# Mutations at the interface of an antibody Fv with a Vibrio GrlR family protein

The starting design is a 226-residue antibody Fv, modelled against the strands and loops of a GrlR family regulatory protein from Vibrio.

Target sequence: MKEGIYQVSFLSSQCICGQGILVIKDGSVNGGDSGFIYSGKLYDRQGKCHVELMVKQWNERAESIFGAIDQFQLTLEANRVGDDHFTATGCIFNWPQARLTIEGQYLAQAA

Starting design: VH: QVQLQQSGAELVRPGTSVKVSCKASGYTFTSFLMEWIKQRPGQGLEWIGVIAPRLGITNYNEKFRVKATLTADKSSSTAYMQLSSLTSDDSAVYFCARGKLNYWGQGTLVTVSA VL: DIVMTQAAPSVPVTPGESVSISCRSSKSTDTFFFPPRIFWFLQRPGQSPQVLIYRNSKRFSGVPDRFSGSGSGTAFTLRISRVEAEDVGVYYCMQTWFGLSTFGSGTRLEIK

In silico complex, binder last:
């Protein structure tokens, strides 16, 4: 996965439910949007990129795609789509039905 | 003000099913998880499972995966729990609780008697 | 699966004294990014449980400051200073991962 700053969209099976910024650098993933912060790690296993991402509410009025939830952990598998785009799909840790997709578009090199 | 109003007590026979309701008011029903908890007489609390009413998705304590079925009706702001193949071990008070567990229903007594 | 154990099924206390209630998790609750995710509840006779402490040590709105939570890893404690008659009931710890929760066995607080 190319290091950098990405614009990201969060999608469920029923809607496009949010947009934010992610920074990928040094095996870490960090970012946020108007309601949530994201922090986590990515690691490579057999050519596949895995992401463990913690999502935490900072704005009490914000809702996730799962409702007004203050924090949750995502387990995701990311795939590159060309040089400047990725998709990541997965679910809330230990909740297989709570699925979502993150789509990312490269914006800039990280400092 | 947030309220969770549960359906009344049930007296049922072994081998049958029962459905407990939990009607929510005072907040946006689809914005919060709804959780279900069991308490046998004189005993502790057991977590049954959770539903996200917006998407209708559920998760369960493995002990209850076959026993309990959680559903939600967005149009009536009501969550439901169905218990199947009832035995005397299912006799308990059942609570619904809104996510973050700061609002609880009053409990519904289910008595399974031959 | 995580098991939450409250070793003392009951604890007697004299009003005005302090008491501690212990809870142990079968697995560590600490993570790199988050504090331990332990809740404490009080259930008075004939009532629904009420939350006292969330995220290990934070008091819920309206809970007196004589209630405090502490601990990390696998061992957690609820401390009640200057116990009052209205504090009698059963105290439960609970560990939660969002969407999956486990209660402790409960500890009854009794006035001597």

Binder residues carry the prefix VH or VL, and residues without one belong to the target. Numbering is sequential along each chain. All structures and binding outcomes here come from computed predictions, with nothing measured.

The heavy chain gathers around target W95, which touches VH L33, VH V50, VH A52, VH I57 and VH N59. VH T58 and VH N59 add hydrogen bonds to the same loop, while VH L55 rests on Q14 and F66. The light chain contributes aromatic rings, with VL F34 against M54 and Q71 and VL F98 against I69, F72, I92 and W95. VL R55 forms a salt bridge with D70. Each candidate is made from the running best and compared with it.

## VL P35D + VL F60H

Together, VL P35D + VL F60H are predicted to be beneficial. The proline has no lasting target contact, whereas the aspartate forms a salt bridge with K56 and a backbone hydrogen bond to Q71. Nearby, VL F32 gains M54 and VL F33 trades G40 for I37 and V55, although VL F98 loses I92 and W95. Replacing proline frees a backbone amide and may let the loop settle differently. Neither residue at VL 60 engages the target steadily, but the two effects cannot be separated. Both mutations are carried forward.

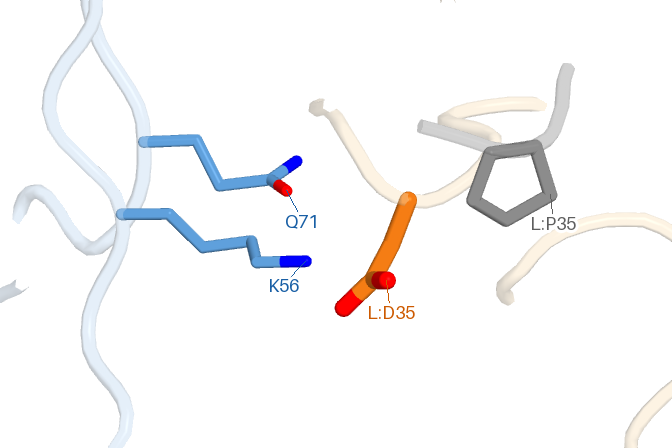
VL P35D beside K56 and Q71, with the old binder laid onto the new pose, the old side chain gray, the new one orange and target residues blue. Only one of the repeated predictions is pictured each time, with dashes for its possible hydrogen bonds; the description keeps to bonds found in a majority of the models.

## VH A52R + VL F32V

The candidate VH A52R + VL F32V is predicted to be strongly deleterious. The alanine lies against W95 and the phenylalanine against M54, but the mutant cannot be placed reliably. A long, charged arginine may crowd the surroundings of W95, though it is never tested alone.

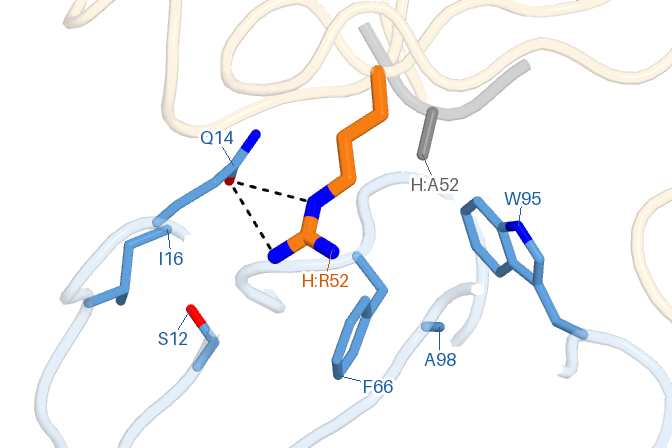
VH A52R with target residues including Q14, F66 and W95.

## VH L33N + VL P36I

A roughly neutral result is predicted for VH L33N + VL P36I, which is not kept. The leucine's nonpolar contacts with I69 and W95 give way to a hydrogen bond from asparagine to the F66 backbone. That bond may offset some losses, which also include VH S31 with A68 and VH L55 with F66. VL 36 has no stable contact in either form.

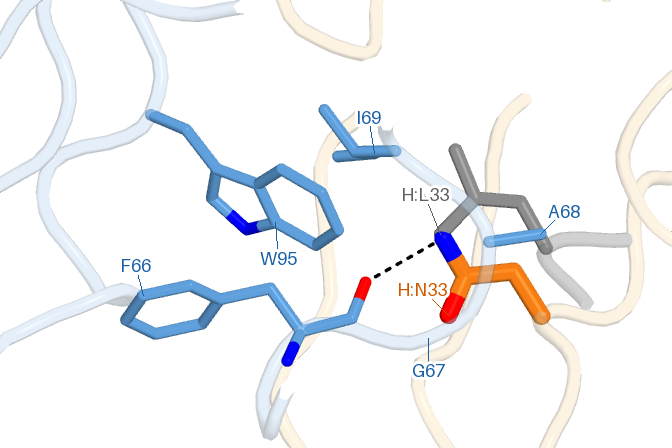
VH L33N among F66, G67, A68, I69 and W95.

## VH F32Y + VL F98N

VH F32Y + VL F98N is predicted to be about neutral and is set aside. VH F32 rests on A68, while the tyrosine only grazes E63. VL F98, now lying on F72, Q73 and F93, becomes an amide that hydrogen bonds to the side chain and backbone of Q73 and touches I92 and F93. These polar contacts may compensate for the missing ring.

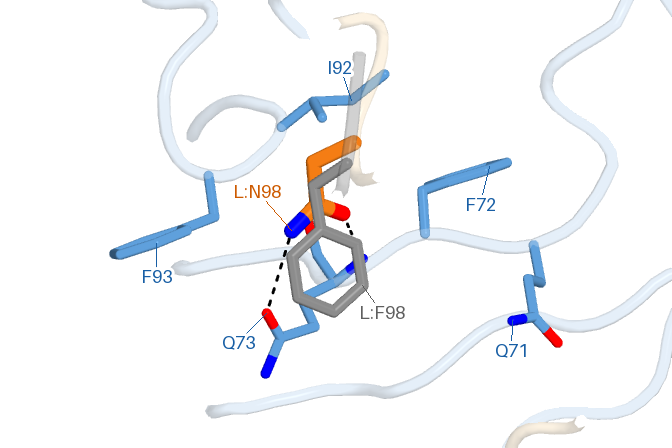
VL F98N beside Q71, F72, Q73, I92 and F93.

## VH R54S + VH N59Y

For VH R54S + VH N59Y, the prediction is strongly deleterious. In the running best, VH R54 pairs with E63, and VH N59 hydrogen bonds to the N94 backbone while touching W95. The mutant has no trustworthy pose, so a lost salt bridge and a poorly fitting tyrosine both remain possible causes.

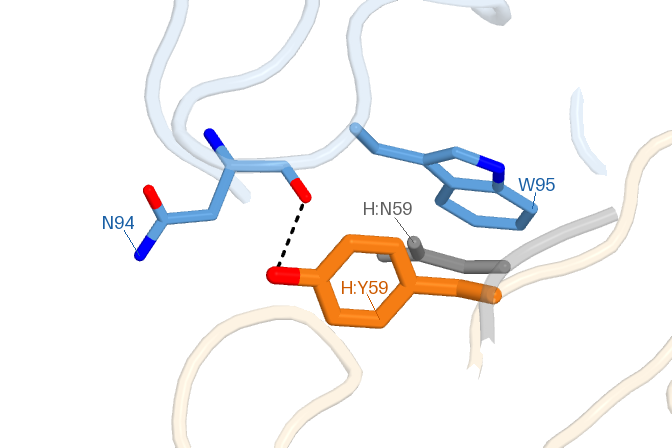
VH N59Y next to N94 and W95.

## VH A52V

Alone, VH A52V is predicted to be essentially neutral. Valine touches W95 as alanine does, suggesting room for a slightly larger nonpolar group. Elsewhere, VL R55 gains Q57 and E60 while VH S31 loses its hydrogen bonds to E63 and A68. Alanine stays.

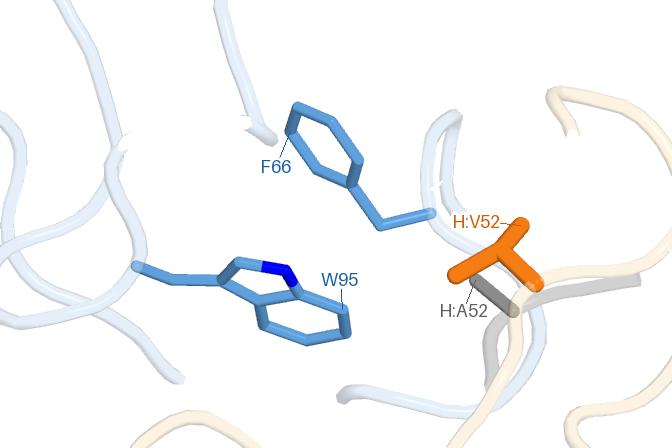
VH A52V beside F66 and W95.

## VL F32N

The mutation VL F32N is predicted to be near neutral and is not retained. Asparagine gives up the ring's contact with M54, and VL R37 loses a salt bridge with D70. Neither interaction appears essential here.

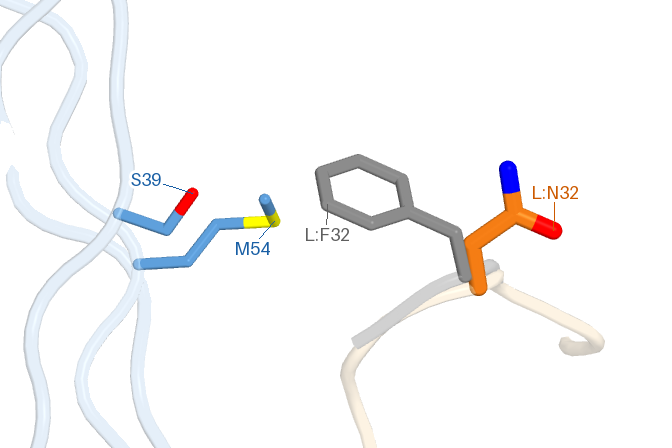
VL F32N near S39 and M54.

## VH V50T + VH T58H

Combining VH V50T + VH T58H is predicted to be deleterious. VH V50 lies against W95, and VH T58 hydrogen bonds to W95 and Q97 through its backbone and to Q97 through its side chain. Both replacements merely brush W95, and the salt bridge from VL R55 to D70 disappears. A looser hold on the W95 loop is a plausible cause, with either mutation potentially responsible.

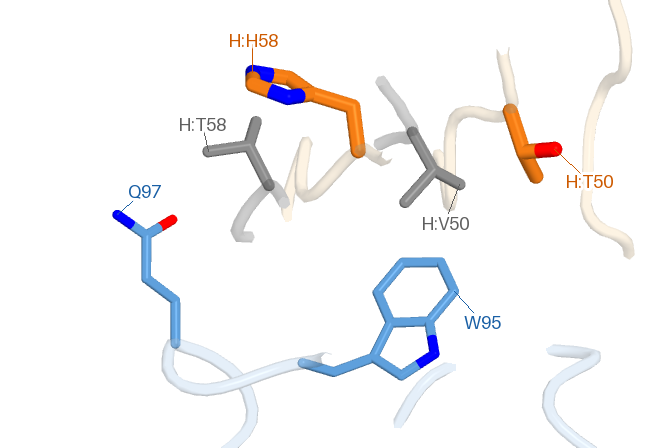
VH V50T + VH T58H beside W95 and Q97.

## VH R54F + VL F34Q

A deleterious effect is predicted for VH R54F + VL F34Q. The arginine's salt bridge with E63 goes, as does the packing of VL F34 against M54, Q71, F72 and Q73. Neither new residue finds a steady partner, and VL F33 loses its backbone hydrogen bond to K56. The cost may arise in either chain.

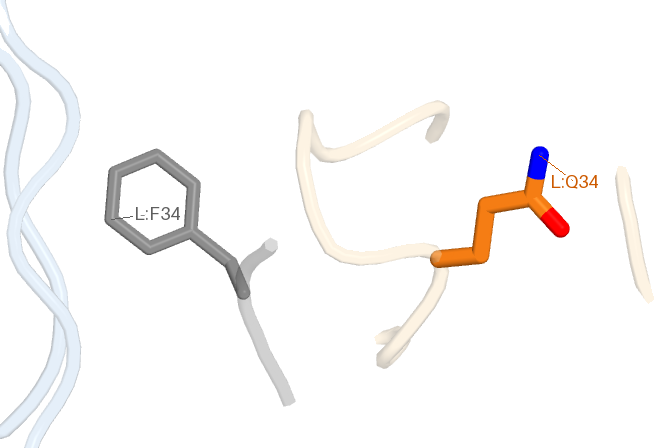
VL F34Q, with the old binder laid onto the new pose and no target residue near enough to draw.

## VH S31P + VH I57R

VH S31P + VH I57R is predicted to be severely deleterious. The serine hydrogen bonds to E63 and A68, and the isoleucine fits among F66, W95, Q97 and A98. No dependable pose emerges for the mutant. Proline lacks both the hydroxyl and the backbone amide hydrogen, while arginine brings charge to a largely nonpolar site, so either could be disruptive.

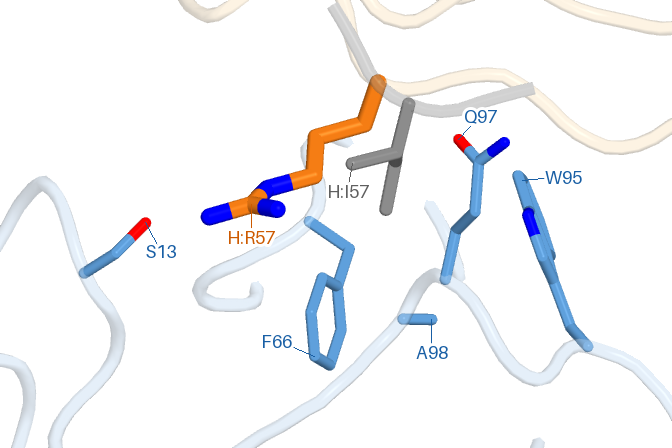
VH I57R, laid onto the earlier design's pose, with S13, F66, W95, Q97 and A98.

## VL F32I

With VL F32I, the predicted effect is about neutral, and phenylalanine remains. Like asparagine, isoleucine loses the M54 contact. Since a polar and a nonpolar replacement are both tolerated, this ring probably contributes little.

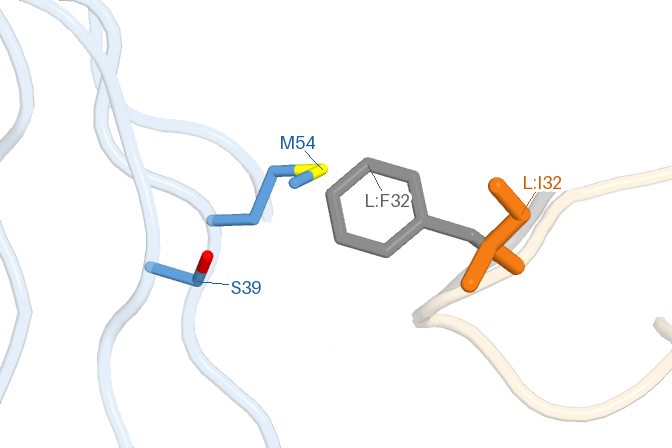
VL F32I near S39 and M54.

## VH G56A + VH N59D

The pair VH G56A + VH N59D is predicted to be strongly deleterious. The glycine only skims Q97, while the asparagine engages N94 and W95; the mutant's placement is too uncertain to read. Aspartate cannot donate the amide's hydrogen bond, and alanine may strain a turn suited to glycine. Both candidates that replace VH N59 fare very poorly, hinting that its amide matters, but each carries a second mutation.

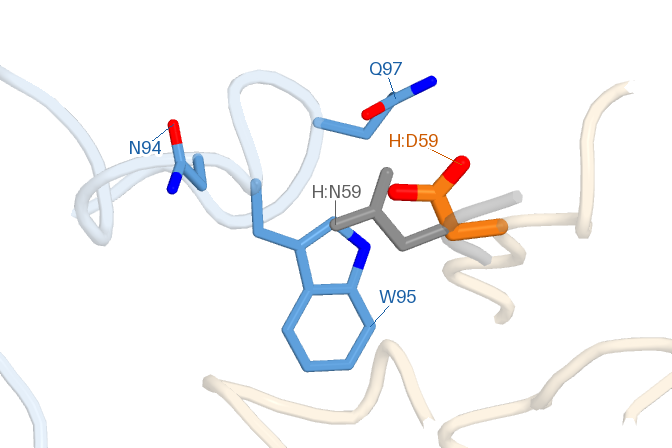
VH N59D beside N94, W95 and Q97.

## VH L55E

The single mutation VH L55E is predicted to be beneficial. Glutamate keeps the leucine's contacts with Q14 and F66 and adds packing and a hydrogen bond to S12. Its methylene groups seem to preserve the nonpolar contact while its carboxylate reaches a polar partner. Neighbouring VH R54 also gains Q14. The mutation joins the running best.

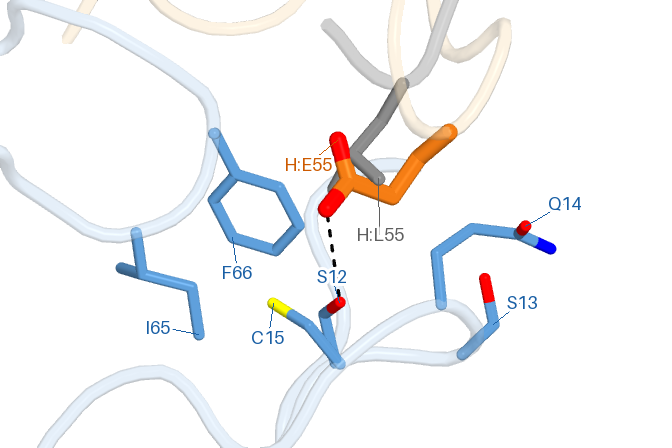
VH L55E among S12, S13, Q14, C15, I65 and F66.

## VL D35N + VL T96R

A beneficial effect is predicted for VL D35N + VL T96R, and both are carried forward. At VL 35, the salt bridge with K56 becomes a hydrogen bond, and the backbone bond to Q71 persists. VL 96 has no steady target contact before or after. VH L33 gains F66, while VH K100 loses A68 and VL R37 loses a hydrogen bond to Q71. These contacts do not clearly explain the gain.

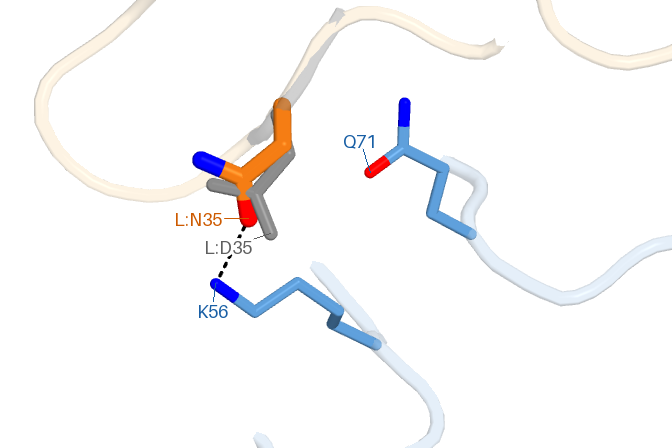
VL D35N beside K56 and Q71.

## VH G99S + VL F98N

The candidate VH G99S + VL F98N is predicted to be deleterious. VH 99 only grazes A68 in either form. VL N98 again hydrogen bonds to Q73 and touches F93, but lacks the ring's contacts with Q71 and F72, and VL L100 loses N94. Because VL F98N also appears in a neutral pair, the cost may reflect the serine, the changed background or both.

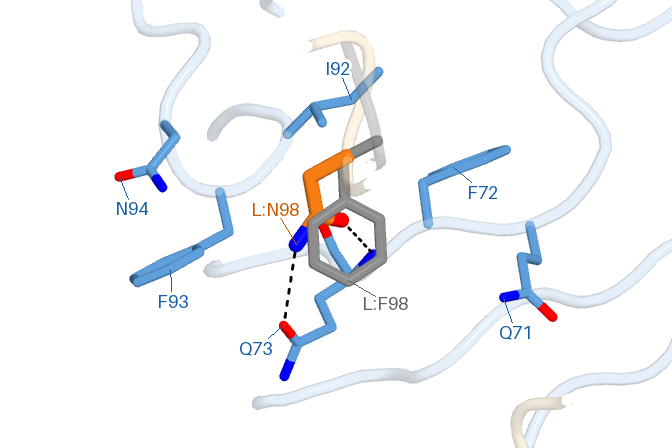
VL F98N with Q71, F72, Q73, I92, F93 and N94.

## VH L33F + VL F33P

VH L33F + VL F33P is predicted to be strongly deleterious. The larger VH residue keeps F66, I69 and W95 and adds Q14 and G67, but VH E55 loses S12 and Q14. VL F33 spans I37, Y38, S39, M54, V55 and K56, whereas proline retains only M54 and the backbone bond to K56. Lost packing across the strands, displacement of VH E55 or both could account for the result.

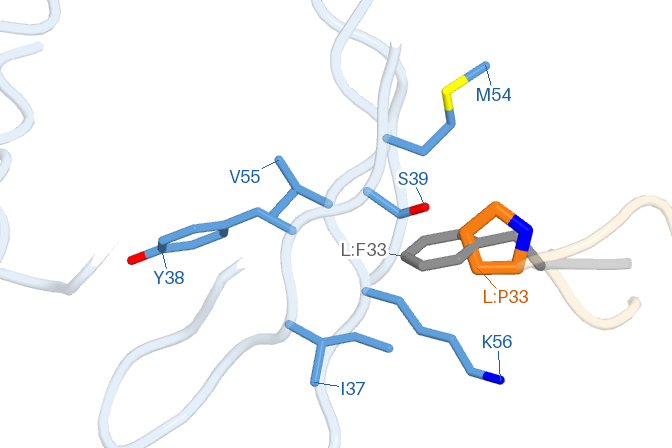
VL F33P beside I37, Y38, S39, M54, V55 and K56.

## The resulting design

The overall best carries VH L55E + VL P35N + VL F60H + VL T96R. It is predicted to bind far better than the start, with a confidently modelled interface.

Final design: VH: QVQLQQSGAELVRPGTSVKVSCKASGYTFTSFLMEWIKQRPGQGLEWIGVIAPREGITNYNEKFRVKATLTADKSSSTAYMQLSSLTSDDSAVYFCARGKLNYWGQGTLVTVSA VL: DIVMTQAAPSVPVTPGESVSISCRSSKSTDTFFFNPRIFWFLQRPGQSPQVLIYRNSKRHSGVPDRFSGSGSGTAFTLRISRVEAEDVGVYYCMQRWFGLSTFGSGTRLEIK

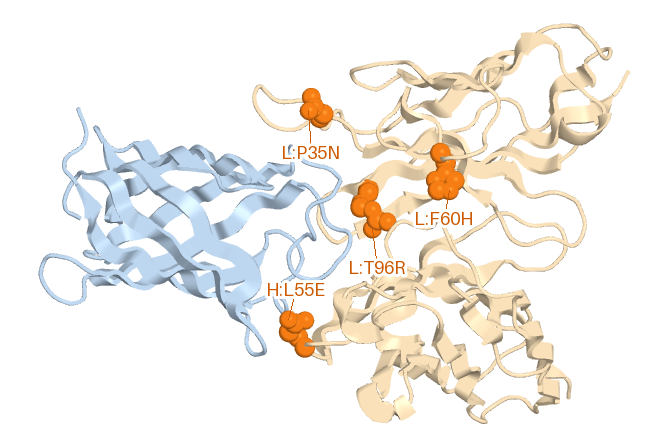
The whole final complex, with the target pale blue, the binder pale orange and side chains that differ from the start as orange spheres.

## What the target wants from a binder

The predictions favor a binder that holds both the W95 loop and the strands around M54. Near W95, they favor compact nonpolar residues at VH 50, VH 52 and VH 57, with hydrogen bonds from VH T58 and VH N59. At VH 55 they favor glutamate, which reaches S12 while still touching F66 and provides the only gain traced to a single mutation.

On the strands, the favored arrangement has aromatic rings at VL 33 and VL 34 and a small polar residue at VL 35 that engages K56 and Q71. In the final model, basic VL R37, VL R55 and VL K58 complement the acidic pair D70 and E60. VL 32 tolerates asparagine or isoleucine, while phenylalanine is the safer choice at VL 98.

The predictions disfavor candidates that put arginine beside W95, disturb that loop's hydrogen bonds, or remove the ring at VL 33 or VL 34. These cautions rest on paired mutations, so each position's share remains an inference.